Designing a minibinder against Arabidopsis glutaredoxin-C1

The starting design was a helical minibinder of 67 residues that rested its second and third helices against glutaredoxin-C1 from Arabidopsis thaliana.

Target sequence: MGSMFSGNRMSKEEMEVVVNKAKEIVSAYPVVVFSKTYCGYCQRVKQLLTQLGATFKVLELDEMSDGGEIQSALSEWTGQTTVPNVFIKGNHIGGCDRVMETNKQGKLVPLLTEAGAIADNSSQL

Starting binder sequence: QLSPEELGRAMLEFMARALREVAGDPRAFADAQEQIGVFLTWFAKVKDPARRQRMFEDFKRQWEARR

The predicted pose of the binder on its target:
Amino acid sequence: MGSMFSGNRMSKEEMEVVVNKAKEIVSAYPVVVFSKTYCGYCQRVKQLLTQLGATFKVLELDEMSDGGEIQSALSEWTGQTTVPNVFIKGNHIGGCDRVMETNKQGKLVPLLTEAGAIADNSSQL
Amino acid sequence: QLSPEELGRAMLEFMARALREVAGDPRAFADAQEQIGVFLTWFAKVKDPARRQRMFEDFKRQWEARR
Repeated sequence: MGSMFSGNRMSKEEMEVVVNKAKEIVSAYPVVVFSKTYCGYCQRVKQLLTQLGATFKVLELDEMSDGGEIQSALSEWTGQTTVPNVFIKGNHIGGCDRVMETNKQGKLVPLLTEAGAIADNSSQL
Repeated sequence: QLSPEELGRAMLEFMARALREVAGDPRAFADAQEQIGVFLTWFAKVKDPARRQRMFEDFKRQWEARR
């Protein structure tokens, strides 16, 4: 299942399986960041989310045996071929530029709050 | 499969080309320098030759896709 396939192209059935896996991942967490460890744009997004106090799940695709397949599935599903690839409450937000623009417009914190990703200090007691 | 020396040369050549491609745009140049710096910091931590080569190939693909 993982990298056993030589990697140039998945079958329609294999692609559907991996797309469904990606969909399950993004629905399991308030925020999902598909990332690579060496990617500076990924670092910027993770730093922003941390600064905002958000809870988020990171998948470092370069450290996963099926990371290439997942990245291909994300491209098929969303049209985005690059990392960071960010989802909030299952909705595709986009890459670094889209996240930064959403934040600049004052819309990111409300989205994170609606998703339950922002820590509410009054509830922490 | 590149030797360590061949990989190092290929990386330097690619990164120099990437910087030249954006040399006329100060924002893009600064971004490229940052991306290269982050990559090299993590690259230096990885010892497995096959992983190092995959990291570089992925870096190249991500660079080309941003255009």

Helix 2 lay across the target's T37 to Y41 stretch and offered two acidic side chains, D31 and E34, to target R44. Helix 3 reached the target's K36, Q71, T82 and V83, and both helices packed against target Y38. All structures and binding outcomes here were computed, and none was measured in an experiment. Each round made replacements in the binder and was compared with the baseline, the best design up to that point.

Round 1. The first variant was Q35T+D58V. Q35 had packed on target G40 and Y41 and hydrogen-bonded to their backbone, while D58 had formed a salt bridge with target K36 and a hydrogen bond with Y38. The pair was predicted to bind much worse, and no reliable pose emerged. Threonine has less reach than glutamine and valine cannot pair with lysine, so either change could have been responsible.

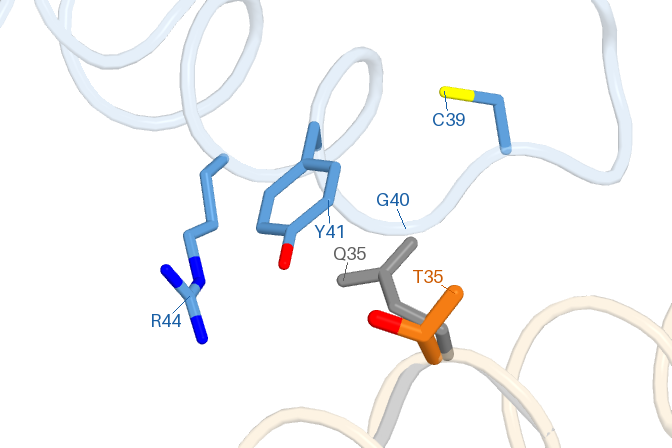
Q35T (old side chain gray, new orange) near target C39, G40, Y41 and R44 (blue), with the variant laid onto the baseline pose. These views use one predicted model apiece and draw its polar contacts as dashes; the text follows the consensus of the predictions, so the two can differ.

Round 2. In V38M+R51N, the valine had sat against target Y38 and G40, and the arginine had only grazed target D62 and E63. Predicted binding fell sharply, leaving the binder without a settled position. The more intimate contact makes V38M the likelier cause, perhaps because a long side chain fits poorly there, but it was not tested alone.

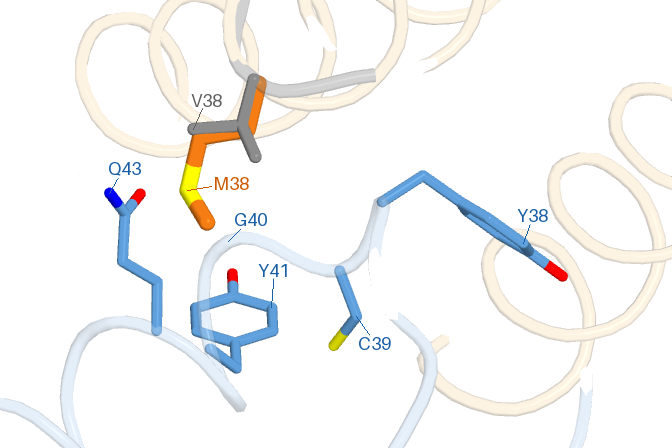
V38M, superposed on the baseline pose, beside target Y38 to Y41 and Q43.

Round 3. W42Y+D58V paired the earlier aspartate replacement with a smaller aromatic ring. W42 had packed on target T37 and Y38 and hydrogen-bonded to the T37 backbone. This variant was expected to bind far worse and could not be placed with confidence. Losing the D58 salt bridge to target K36 might explain both this round and the first, although the accompanying replacements left that uncertain.

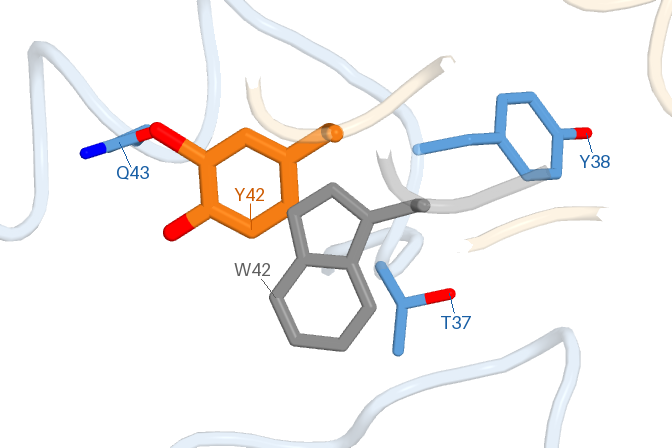
W42Y with target T37, Y38 and Q43.

Round 4. F39L exchanged a ring that packed on target Y38 for an aliphatic side chain. Predicted binding was essentially unchanged, and F39 stayed. Leucine made the same contact, and binder R66 picked up packing on target Y41. Hydrophobic bulk apparently sufficed at position 39.

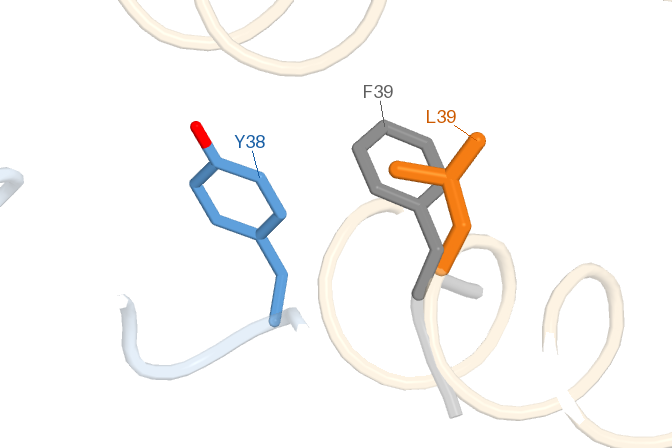
F39L next to target Y38.

Round 5. D58E added one methylene to the acid that engaged target K36 and Y38. The design was predicted to bind worse, and its pose became uncertain. Since the charge was preserved, geometry probably mattered: aspartate may be just the length to meet the lysine and the tyrosine together.

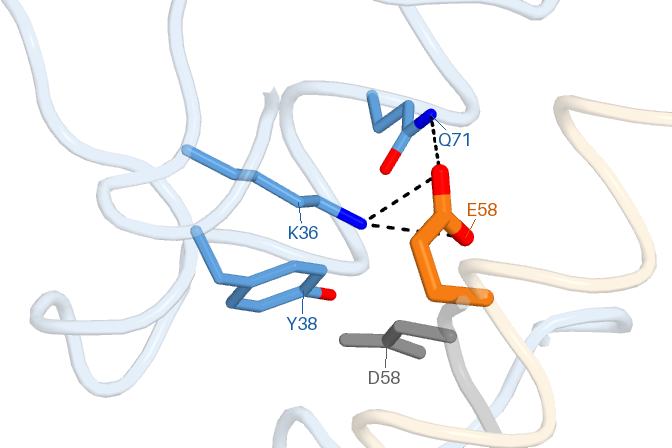
D58E among target K36, Y38 and Q71.

Round 6. R17E+Q35M changed a helix 1 arginine with no lasting target contact and the glutamine lying over target G40 and Y41. The pair was predicted to bind much better and became the baseline. M35 gave up the backbone hydrogen bonds but kept the packing, while E17 made no steady contact either. A flexible, nonpolar side chain may cover this patch with less cost in shedding water, though an indirect contribution from R17E could not be excluded.

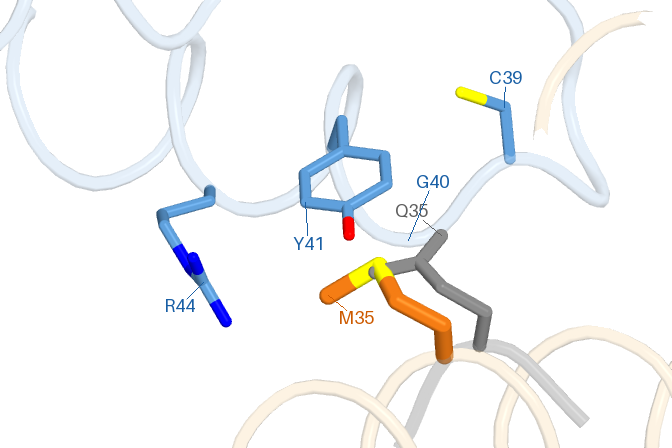
Q35M over target C39, G40, Y41 and R44.

Round 7. W42E put an acid in place of the tryptophan that contacted target T37 and Y38. It made little difference to predicted binding, and the baseline kept W42. Glutamate lost the T37 contacts but still packed on target Y38, against which binder V38 now also settled. The indole and its hydrogen bond therefore seemed dispensable in this background.

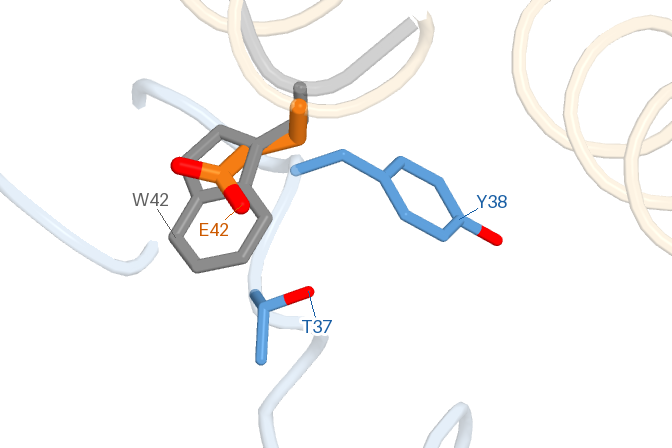
W42E beside target T37 and Y38.

Round 8. D31Y+W42T replaced both an aspartate bridging to target R44 and the tryptophan on target T37 and Y38. Modelled binding was far worse, with no convincing pose. A bulky tyrosine might sit badly beside the arginine, or threonine might be too short to reach target Y38. The two effects could not be separated.

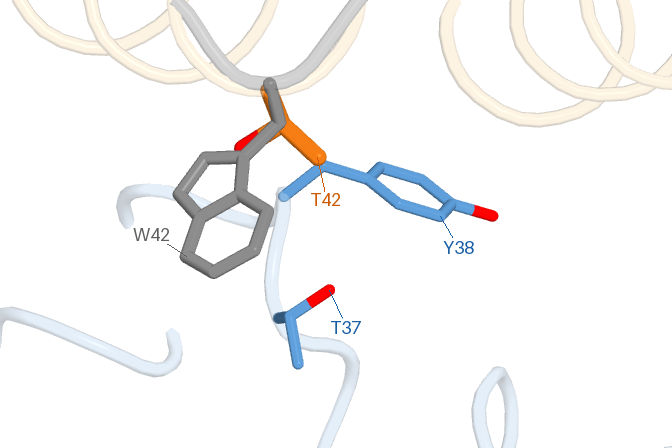
W42T near target T37 and Y38, overlaid on the baseline pose.

Round 9. D31G+W42E revisited those two positions and their contacts with target R44, T37 and Y38. The variant was predicted to bind much worse and again lacked a dependable pose. Because W42E alone had been neutral, this pointed to D31G, at least in combination. Glycine offers the arginine no side chain and also tends to weaken a helix.

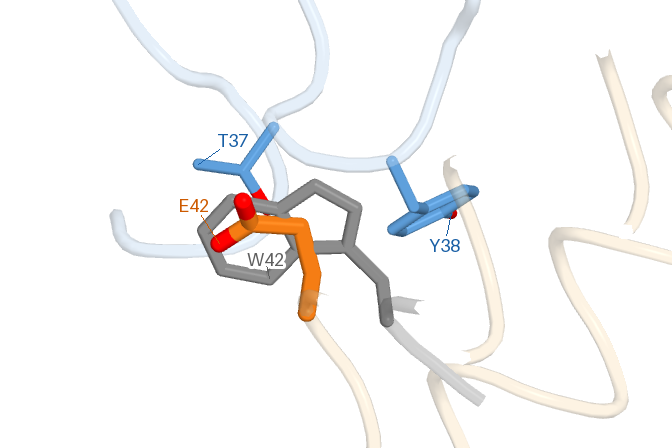
W42E with target T37 and Y38.

Round 10. W42Y+Q62R combined tyrosine at the tryptophan site with replacement of a glutamine that packed on target T82 and hydrogen-bonded to the V83 backbone. The prediction was for far worse binding, and no clear docking arrangement was found. Arginine would bring positive charge near target K36, a plausible source of repulsion, but W42Y was never examined by itself.

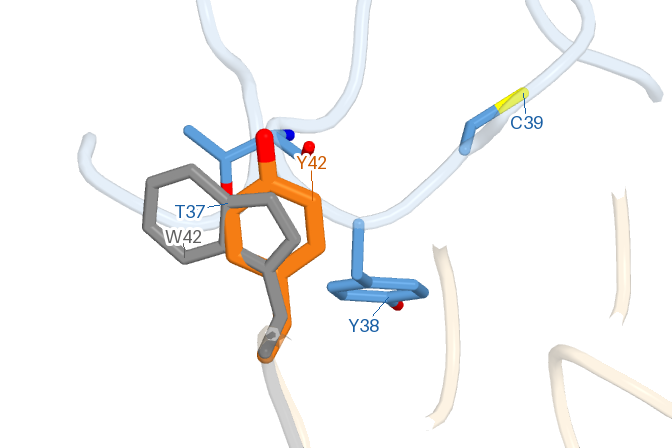
W42Y, laid onto the baseline pose, with target T37, Y38 and C39.

Round 11. R66F replaced an arginine that, in this baseline, packed on target Y41 and hydrogen-bonded to the V83 backbone. Computed binding became much worse. Phenylalanine still touched target Y41 and added packing on T82, but the hydrogen bond was gone. Extra nonpolar contact apparently could not make up for that polar anchor.

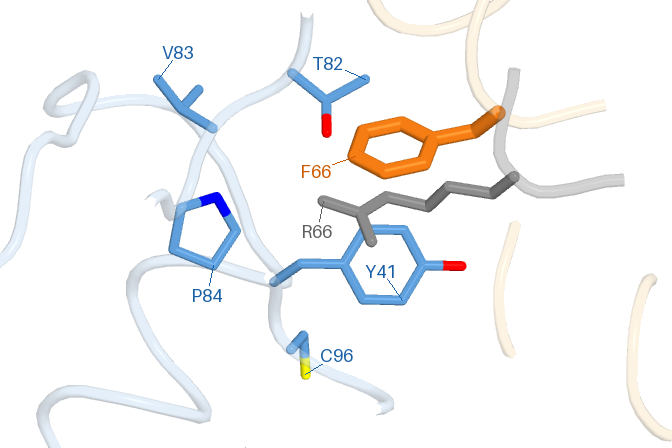
R66F among target Y41, T82, V83, P84 and C96.

Round 12. M35E placed a carboxylate where methionine had covered target G40 and Y41. It was predicted to bind far worse. Yet glutamate kept the packing, restored the backbone hydrogen bonds and formed a salt bridge with target R44, so the contacts alone did not explain the loss. Burying a charge close to the binder's acidic D31 and E34 may have cost more than those bonds returned.

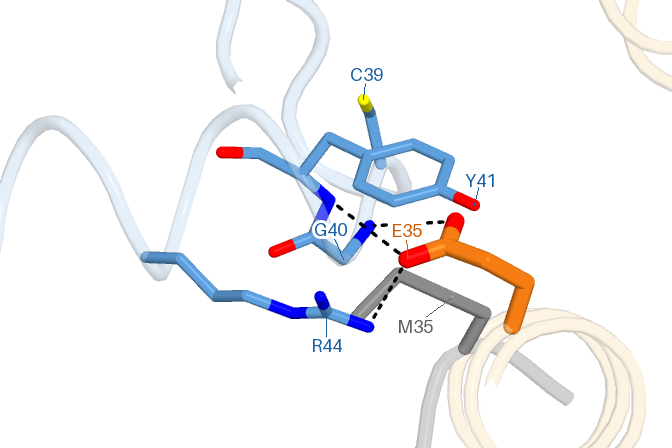
M35E near target C39, G40, Y41 and R44.

Round 13. Q62E turned the amide contacting target T82 and the V83 backbone into an acid of nearly the same shape. The result was predicted to bind much better and was adopted as the baseline. E62 lost the T82 packing but kept the V83 hydrogen bond, formed another with target Q71, and made a salt bridge with K36. Binder F59 also came to pack on target Y38. A second acid for the lysine, alongside D58, was the likely benefit.

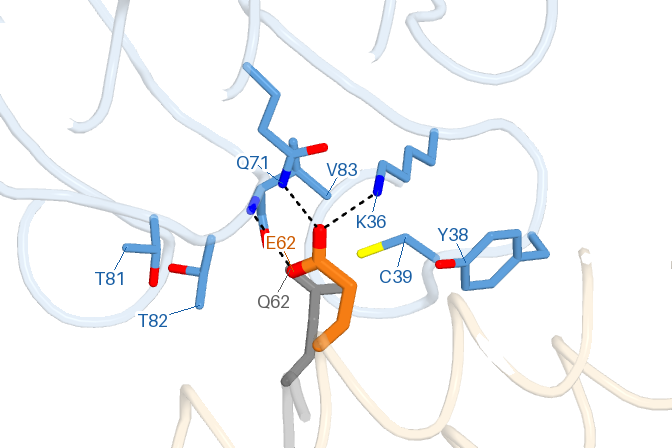
Q62E surrounded by target K36, Y38, C39, Q71 and T81 to V83.

Round 14. D31N+V38I made two conservative replacements. D31 had by now added packing and a hydrogen bond on target Y41 to its R44 salt bridge, and V38 rested on target G40. Predicted binding was better, and both were carried forward. N31 hydrogen-bonded to target Y41 and R44, I38 reached Q43 as well as G40, and binder M35 gained packing on R44. Neither replacement could take sole credit, but position 31 apparently managed with a small polar group in place of a charge.

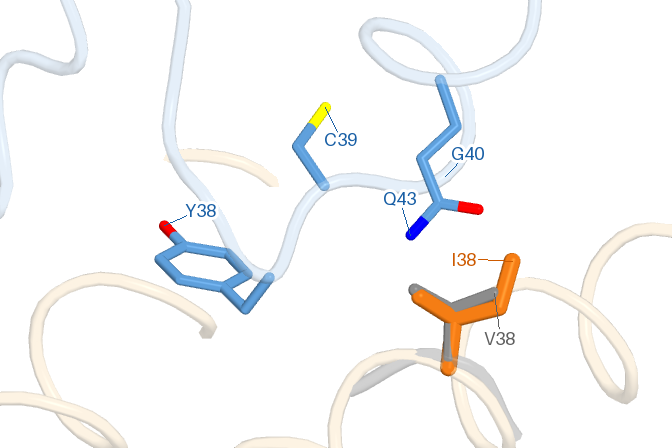
V38I against target Y38, C39, G40 and Q43.

Round 15. F59M+E62G replaced the ring on target Y38 and the acid linking target K36, Q71 and V83. The variant was expected to bind much worse. Neither new residue held a steady contact, and the pose shifted. Binder M35 left target R44, binder I38 left target Q43, and binder D58 lost a backbone hydrogen bond with target Y38. Removing the glutamate probably contributed, given its earlier benefit, though F59M may have too.

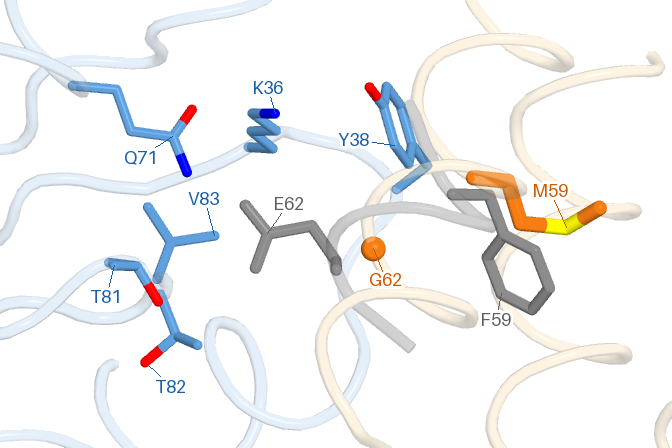
E62G and F59M with target K36, Y38, Q71 and T81 to V83.

Round 16. M35A+F59V shortened the methionine spanning target G40, Y41 and R44, together with the phenylalanine on target Y38. Predicted binding dropped steeply, and no trustworthy pose remained. Both replacements removed nonpolar bulk, presumably leaving gaps, but their shares of the loss were unresolved.

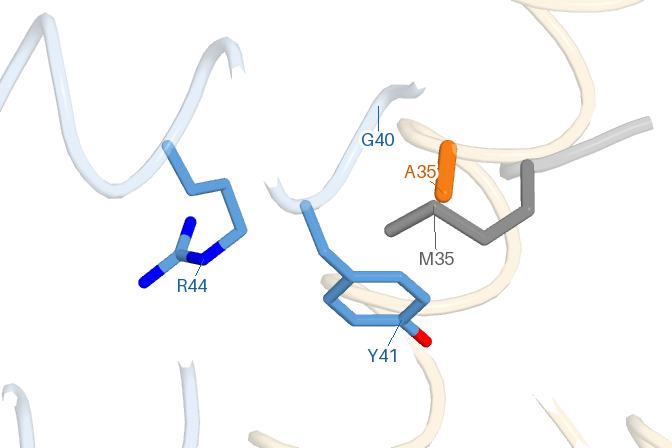
M35A beside target G40, Y41 and R44.

The best design overall came from round 14 and carried R17E+D31N+Q35M+V38I+Q62E. It had a confidently modelled interface and was predicted to bind far better than the start.

Final binder sequence: QLSPEELGRAMLEFMAEALREVAGDPRAFANAQEMIGIFLTWFAKVKDPARRQRMFEDFKREWEARR

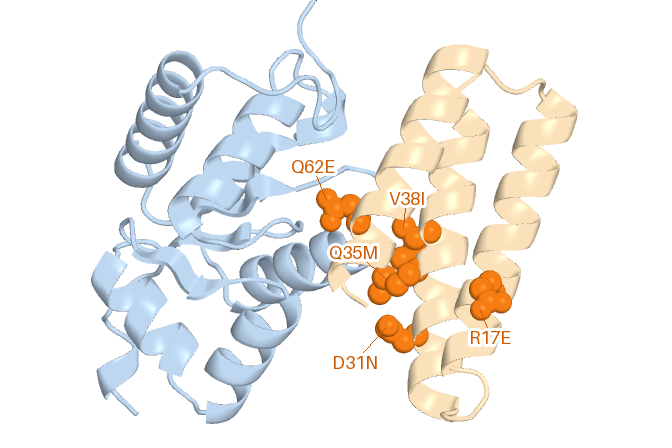
The whole final complex, with the target pale blue, the binder pale orange and side chains differing from the start as orange spheres.

The predictions favored a binder with nonpolar cover over the target's Y38 to Y41 stretch and well-placed polar groups around it. On helix 2, that meant methionine at 35 over target G40 and Y41, isoleucine at 38 toward target Q43, and a small polar residue at 31 joining E34 at target R44. Binder F39, W42, M55 and F59 surrounded target Y38, with leucine tolerated at 39 and glutamate at 42. On helix 3, the predictions favored aspartate at 58 and glutamate at 62 for target K36, and arginine at 66 for the V83 backbone.

The clearest things to avoid were an acid at 35, a longer acid at 58 and phenylalanine at 66. With less certainty, since they came only in pairs, the predictions also disfavored glycine or tyrosine at 31, short side chains at 35, methionine at 38, valine at 58, loss of the ring at 59, and arginine or glycine at 62.